User: An arginine juts from a helix of 50S ribosomal protein L7, from the FCB group, beside a loop carrying both positive and negative charges. What suits this site in a 93-residue minibinder?

Target: MKSRGTPVNQRNDQPSVTGLLGLGVRAGQVRGGAEAVKKSIHGGKSRLVILAGDASEGTKRSFRRLAGSRGVPVLECHTRLELGACLDRAPMAVLSISDRHLASGMLKKASPEGND

Starting binder: SPAKKEEEEFKRDLAKFLKKNPKYLKEVKKLPPDVLKLFIGLQESLTNDPDPAVTKKEMKALKKKAKVKKPVDDKKLIKFARKMNKDYLKWLQ

Co-folded model of the target and the binder:
Amino acid sequence: MKSRGTPVNQRNDQPSVTGLLGLGVRAGQVRGGAEAVKKSIHGGKSRLVILAGDASEGTKRSFRRLAGSRGVPVLECHTRLELGACLDRAPMAVLSISDRHLASGMLKKASPEGND
Amino acid sequence: SPAKKEEEEFKRDLAKFLKKNPKYLKEVKKLPPDVLKLFIGLQESLTNDPDPAVTKKEMKALKKKAKVKKPVDDKKLIKFARKMNKDYLKWLQ
């Protein structure tokens, strides 16, 4: 049988990425929109960039490049509509997370291996 | 909430832009209040996402949030919103 025996990281009691995003919004740790996120990255306040899966490829490339130049990890998930809705705002391509523990939790929940 | 403060800052900047651009202000003043709210949501989305495709699903969500009562010519409204947003983005620079 092909089950390789590497267990999924099963002891994680933390909420899903969506749940962690909701917590971050309530804590004031989420910025949304292209200009706000650029400012957060340039100001050294961004710990994670979230890109909508349906953002244009130019937008994804631009933010991957910008975040990468500043050592900020990038997570692609959700849609523009979902990212806007979590902030009770219009659809948007990109969010910034300013809390390092929240960002770490989101990355761990999103990663299939949990070790990157 | 910082995200809500960013939304309010956007609305204030848009109002400043309109005050300095009477041609756009005149057209925007013709919009019913619910359509104006929809239009502002369109401007925010266009400002926050370079070159987005505005989908039917996104328009439906914006209309629901604005509580639009009457049918809207989406194509015409989006076309106007894009034209104004081009000038708005130049003004912000």

Reply: Every structure and binding effect here is computed, not measured. Each candidate is compared with the baseline, the best design so far.

User: Is binding gained or reduced with asparagine in place of the binder's Ala3 and histidine in place of Asp49?

Reply: Reduced, by prediction. Ala3 rests against target Leu87, while Asp49, in a binder loop, forms a salt bridge with target Arg80. The candidate has no reliable placement, and neither swap can be blamed alone.

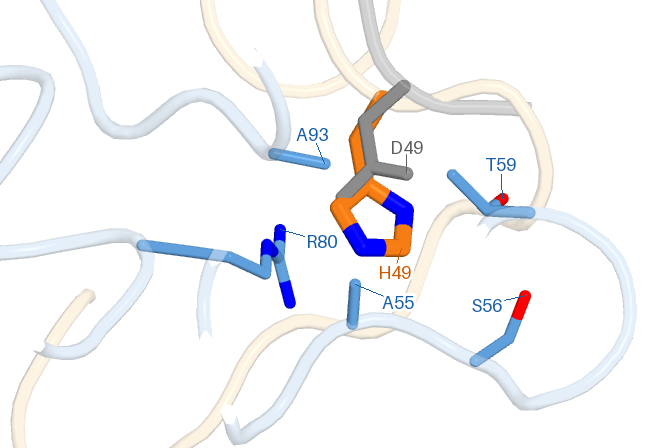
Histidine (orange) in place of Asp49 (gray), with target Ser56, Arg80 and Ala93 (blue). Throughout, dashed lines are the polar contacts of just the one model drawn; the description keeps to bonds found in a majority of the models.

User: Is arginine in place of Glu44, with leucine in place of Lys65, harmful or helpful?

Reply: Harmful, the prediction suggests. Binder Glu44 pairs with target Arg89, and binder Lys65 with target Asp88. The new arrangement is uncertain, but reversing one charge and removing the other could spoil both pairings.

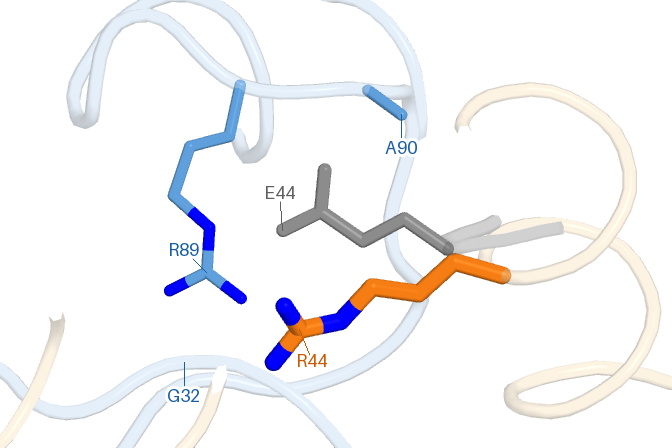
Arginine in place of Glu44, with target Arg89 and Ala90.

User: Is binding impaired by tryptophan in place of Glu58?

Reply: Yes, severely, as modelled. Glu58, on the binder's fourth helix, makes a salt bridge to target Arg80 and touches Pro91. No dependable complex emerges; perhaps the large ring fits poorly there.

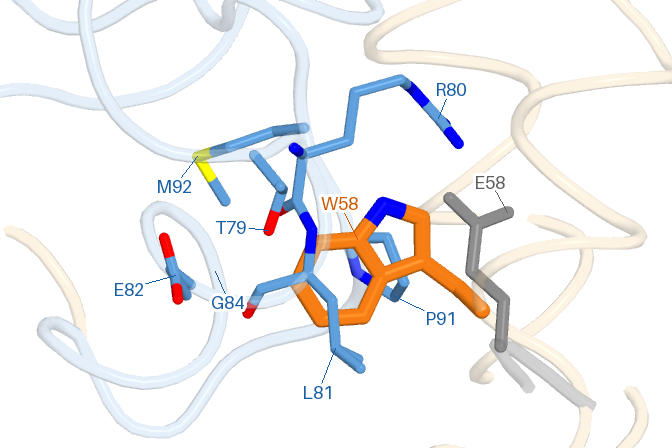
Tryptophan in place of Glu58, overlaid on the baseline pose with target Arg80, Leu81 and Pro91.

User: Would tyrosine in place of Ala3 hurt the binder's grip?

Reply: No, predicted binding holds about steady. Tyrosine keeps alanine's contact with target Leu87 and adds packing and backbone hydrogen bonds at Val25 and Val30. These bring no evident benefit, so the starting design remains the baseline.

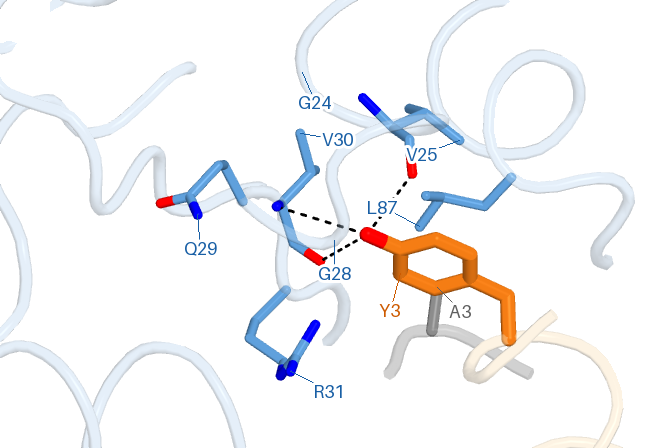
Tyrosine in place of Ala3, with target Val25, Val30 and Leu87.

User: Is binding gained or reduced with aspartate in place of Asn48 and methionine in place of Glu58?

Reply: Greatly reduced, by prediction. Binder Asn48 lies against target Gly33, and binder Glu58 pairs with target Arg80. With no trustworthy structure and both changed together, the cause is unresolved.

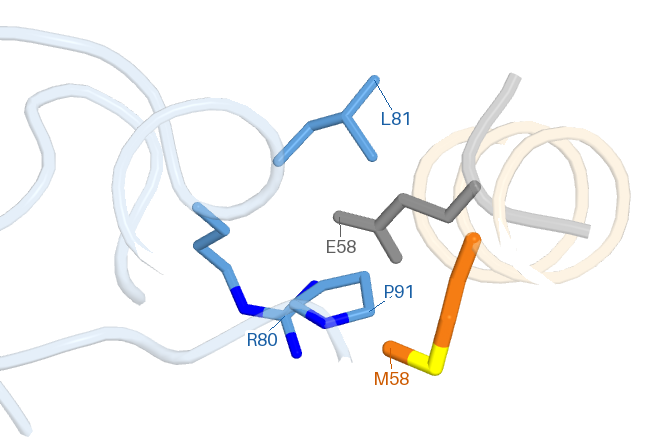
Methionine in place of Glu58, overlaid on the baseline pose with target Arg80, Leu81 and Pro91.

User: Is arginine in place of Lys65 harmful or helpful?

Reply: Very helpful, as modelled. Arginine keeps lysine's salt bridge and backbone hydrogen bond to target Asp88, and adds packing against Asp88 and Arg89. Its broad, flat tip probably covers this loop better while supplying the same charge. Binder Pro52 also gains contact with target Ser56. Arg65 joins the baseline.

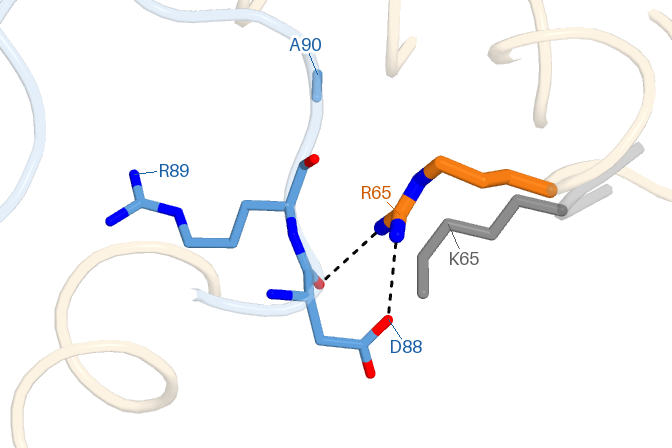
Arginine in place of Lys65, with target Asp88 and Arg89.

User: Is binding impaired by leucine in place of Glu44?

Reply: Yes, predicted binding falls sharply. Glutamate on the binder's third helix forms a salt bridge with target Arg89, which leucine only grazes, so the charge likely matters. Binder Lys4 and Glu6 also lose their bridges to target Asp88 and Arg31, respectively.

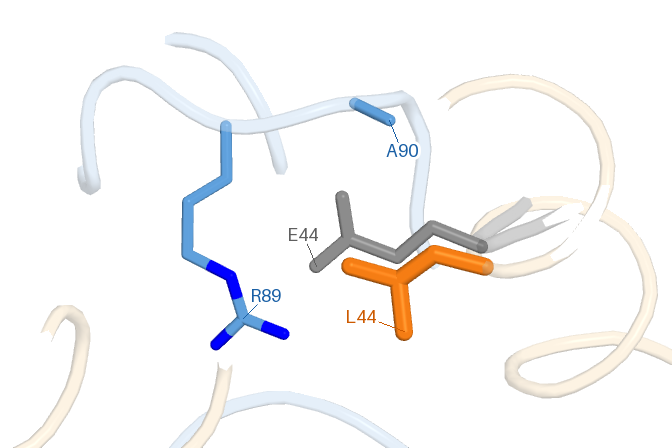
Leucine in place of Glu44, with target Arg89 and Ala90.

User: Would serine in place of Asp49, with isoleucine in place of Glu58, hurt the grip?

Reply: Yes, it is expected to weaken greatly. In this baseline, binder Asp49 hydrogen-bonds to target Ser56 and Thr59, and both acids pair with target Arg80. Removing them together may leave that arginine uncompensated, though the new contacts are uncertain.

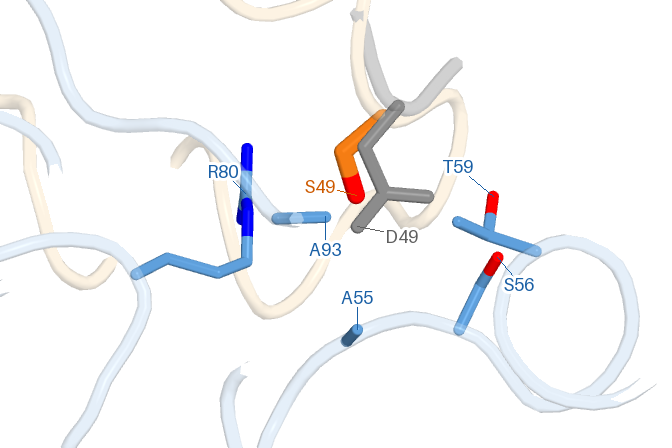
Serine in place of Asp49, overlaid on the baseline pose with target Ser56, Thr59 and Arg80.

User: Is binding gained or reduced with aspartate in place of Glu58?

Reply: Reduced, as computed. The shorter acid still pairs with target Arg80 but no longer touches Pro91. Binder Asp49 loses its own bridge, and binder Pro52 comes away from target Ser56 and Arg80. Charge alone seems insufficient here; reach may matter too.

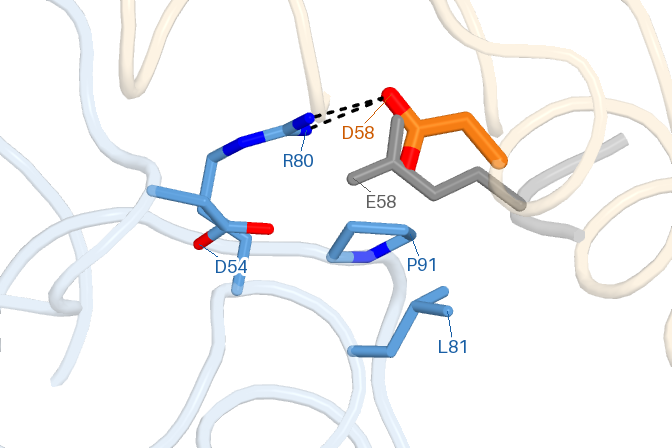
Aspartate in place of Glu58, with target Asp54, Arg80 and Pro91.

User: Is aspartate in place of Glu7 harmful or helpful?

Reply: Harmful, by prediction. Either acid, on the binder's first helix, rests against target Arg89, so the contacts don't explain the drop.

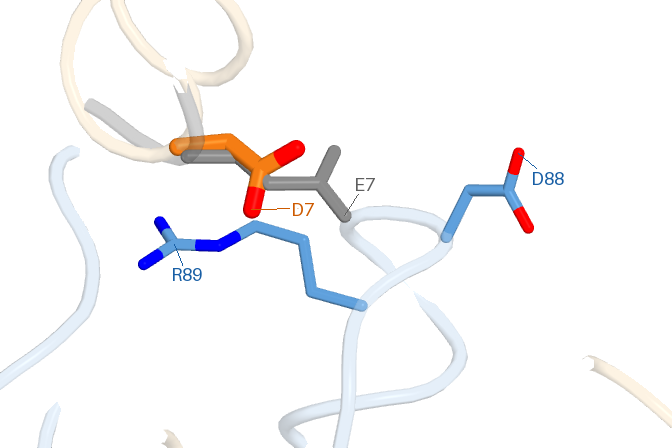
Aspartate in place of Glu7, with target Asp88 and Arg89.

User: Is binding impaired by serine in place of Asn48?

Reply: Not at all; predicted binding is enhanced. Asparagine touches target Gly33 and hydrogen-bonds to the Ala34 backbone. Serine instead meets target Met92 and bonds to the Ala93 backbone. A small polar side chain may let the surfaces settle closer: binder Asp49 gains packing with target Ala55 and Thr59, and binder Glu58 with target Leu81. Ser48 is carried forward.

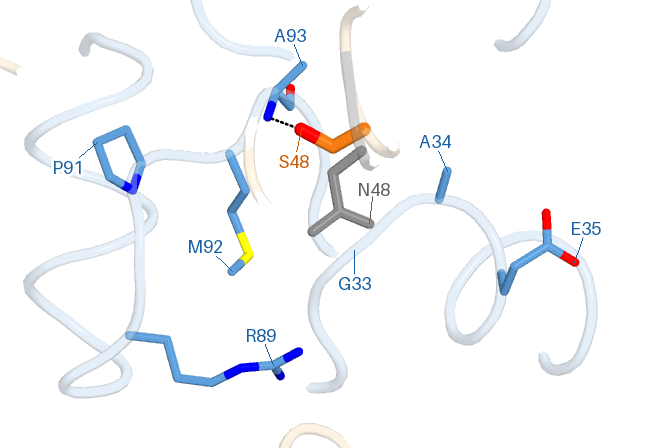
Serine in place of Asn48, with target Gly33, Ala34, Met92 and Ala93.

User: Would lysine in place of both Glu6 and Ser48 hurt the grip?

Reply: Yes, modelled binding weakens greatly. Binder Glu6 pairs with target Arg31 and Arg89, while binder Ser48 tucks against target Met92. Repulsion at the first position or crowding at the second is plausible, but no reliable structure distinguishes them.

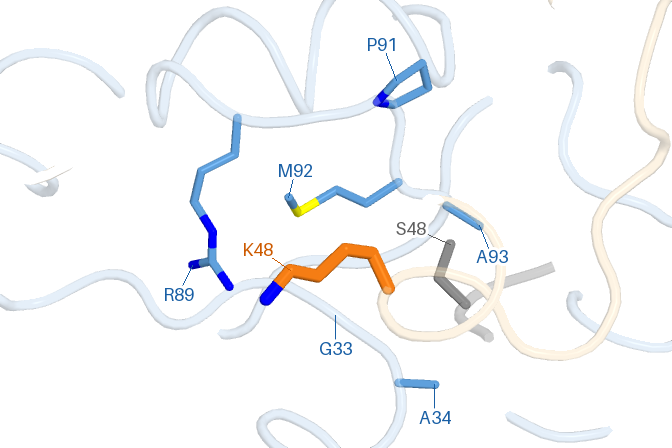
Lysine in place of Ser48, with target Met92 and Ala93.

User: Is binding gained or reduced with just methionine in place of Glu58?

Reply: Greatly reduced, by prediction. Glutamate bridges to target Arg80 and touches Leu81 and Pro91, whereas the candidate cannot be placed with confidence. Methionine seems poorly accommodated in this baseline.

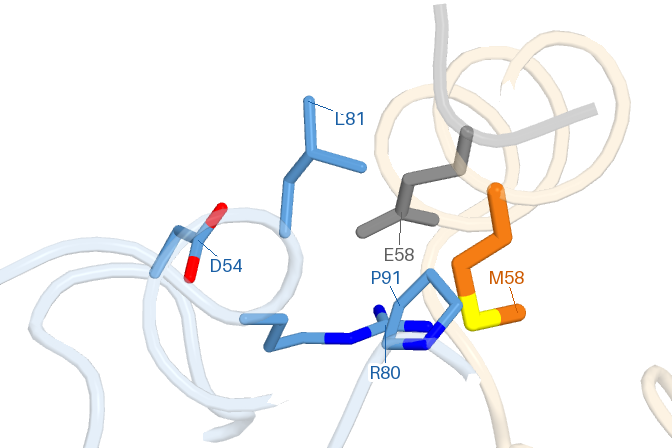
Methionine in place of Glu58, overlaid on the baseline pose with target Asp54, Arg80, Leu81 and Pro91.

User: Is glycine in place of Pro52, with methionine in place of Glu58, harmful or helpful?

Reply: Helpful, the prediction suggests. Proline lies against target Ser56 and Arg80, which glycine hardly reaches. Methionine packs against target Arg80, Leu81 and Pro91, giving up the salt bridge but also removing a negative charge near target Asp54. Binder Ala61 replaces binder Lys57 against target Leu81, and binder Asp49 loses its packing with target Thr59.

Since methionine alone fares badly, glycine may loosen the binder's loop enough for it to fit. Glycine's effect without methionine is unknown. Both swaps enter the baseline.

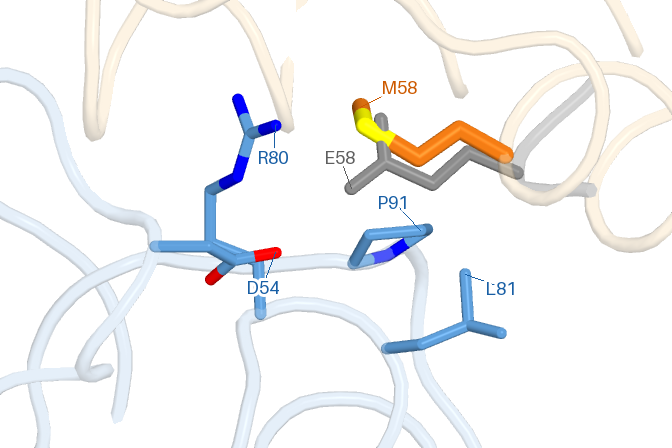
Methionine in place of Glu58, with target Asp54, Arg80, Leu81 and Pro91.

User: Is binding impaired by valine in place of Glu7?

Reply: No, it's roughly preserved, as modelled. Valine touches target Arg89 as glutamate does, suggesting that charge is dispensable here. The baseline keeps Glu7.

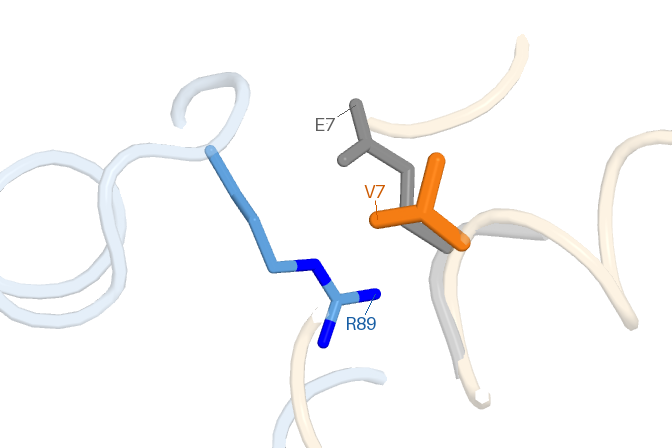
Valine in place of Glu7, with target Arg89.

User: Would threonine in place of Glu6 hurt the grip?

Reply: No, binding is expected to hold about steady. The salt bridges to target Arg31 and Arg89 go, as does the hydrogen bond to the Gly32 backbone. Threonine still touches target Ala36 and hydrogen-bonds to Arg89, which may compensate. The baseline keeps Glu6.

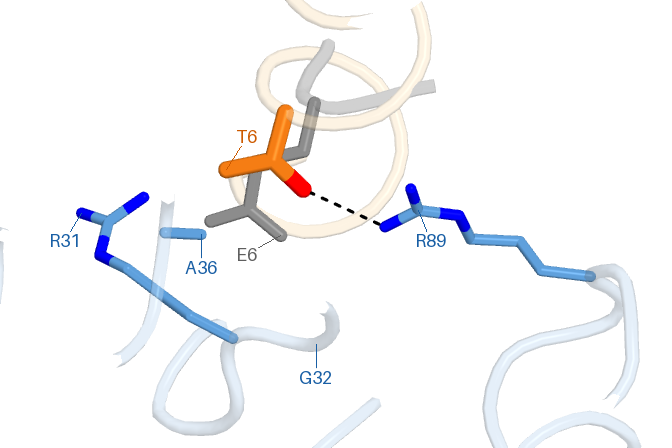
Threonine in place of Glu6, with target Arg31, Ala36 and Arg89.

User: Which design is best overall?

Reply: The binder carrying Ser48, Gly52, Met58 and Arg65, which is predicted to bind far better than the start and has a confidently modelled interface.

Its sequence: SPAKKEEEEFKRDLAKFLKKNPKYLKEVKKLPPDVLKLFIGLQESLTSDPDGAVTKKMMKALKKRAKVKKPVDDKKLIKFARKMNKDYLKWLQ

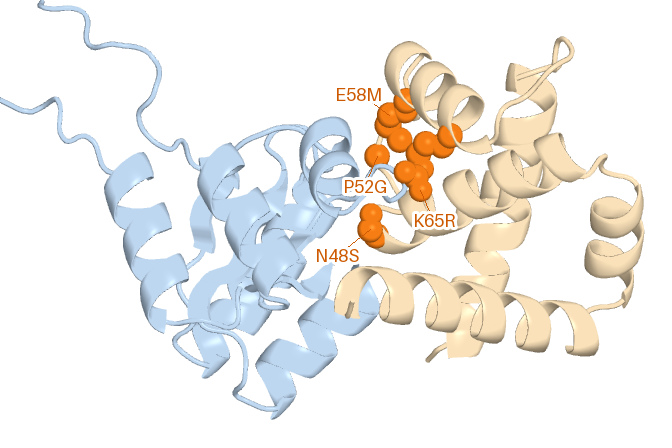
The whole complex, with the target pale blue, the binder pale orange and side chains that differ from the start as orange spheres.

User: What does this target want from a binder?

Reply: The predictions favor covering the target's loop from Asp88 to Ala93, together with Arg80 and Leu81. Along that loop, they favor binder arginine at 65 against target Asp88, glutamate at 44 against target Arg89, and a small polar serine at 48 beside target Met92 and Ala93. Binder Ser45 and Leu62 also meet the loop, but are never varied.

Around target Arg80, the favored binder keeps Asp49 for its salt bridge and nearby hydrogen bonds, and has a long, unbranched side chain at 58: glutamate or, better, methionine accompanied by Gly52. The binder's first helix is more tolerant, accepting Tyr3, Thr6 or Val7 without clear gain.

The predictions argue against leucine at binder position 44, aspartate at 7, and tryptophan, aspartate or unaccompanied methionine at 58. Introducing positive charges at 6, 44 or 48 also looks risky, though that evidence comes only from combined swaps.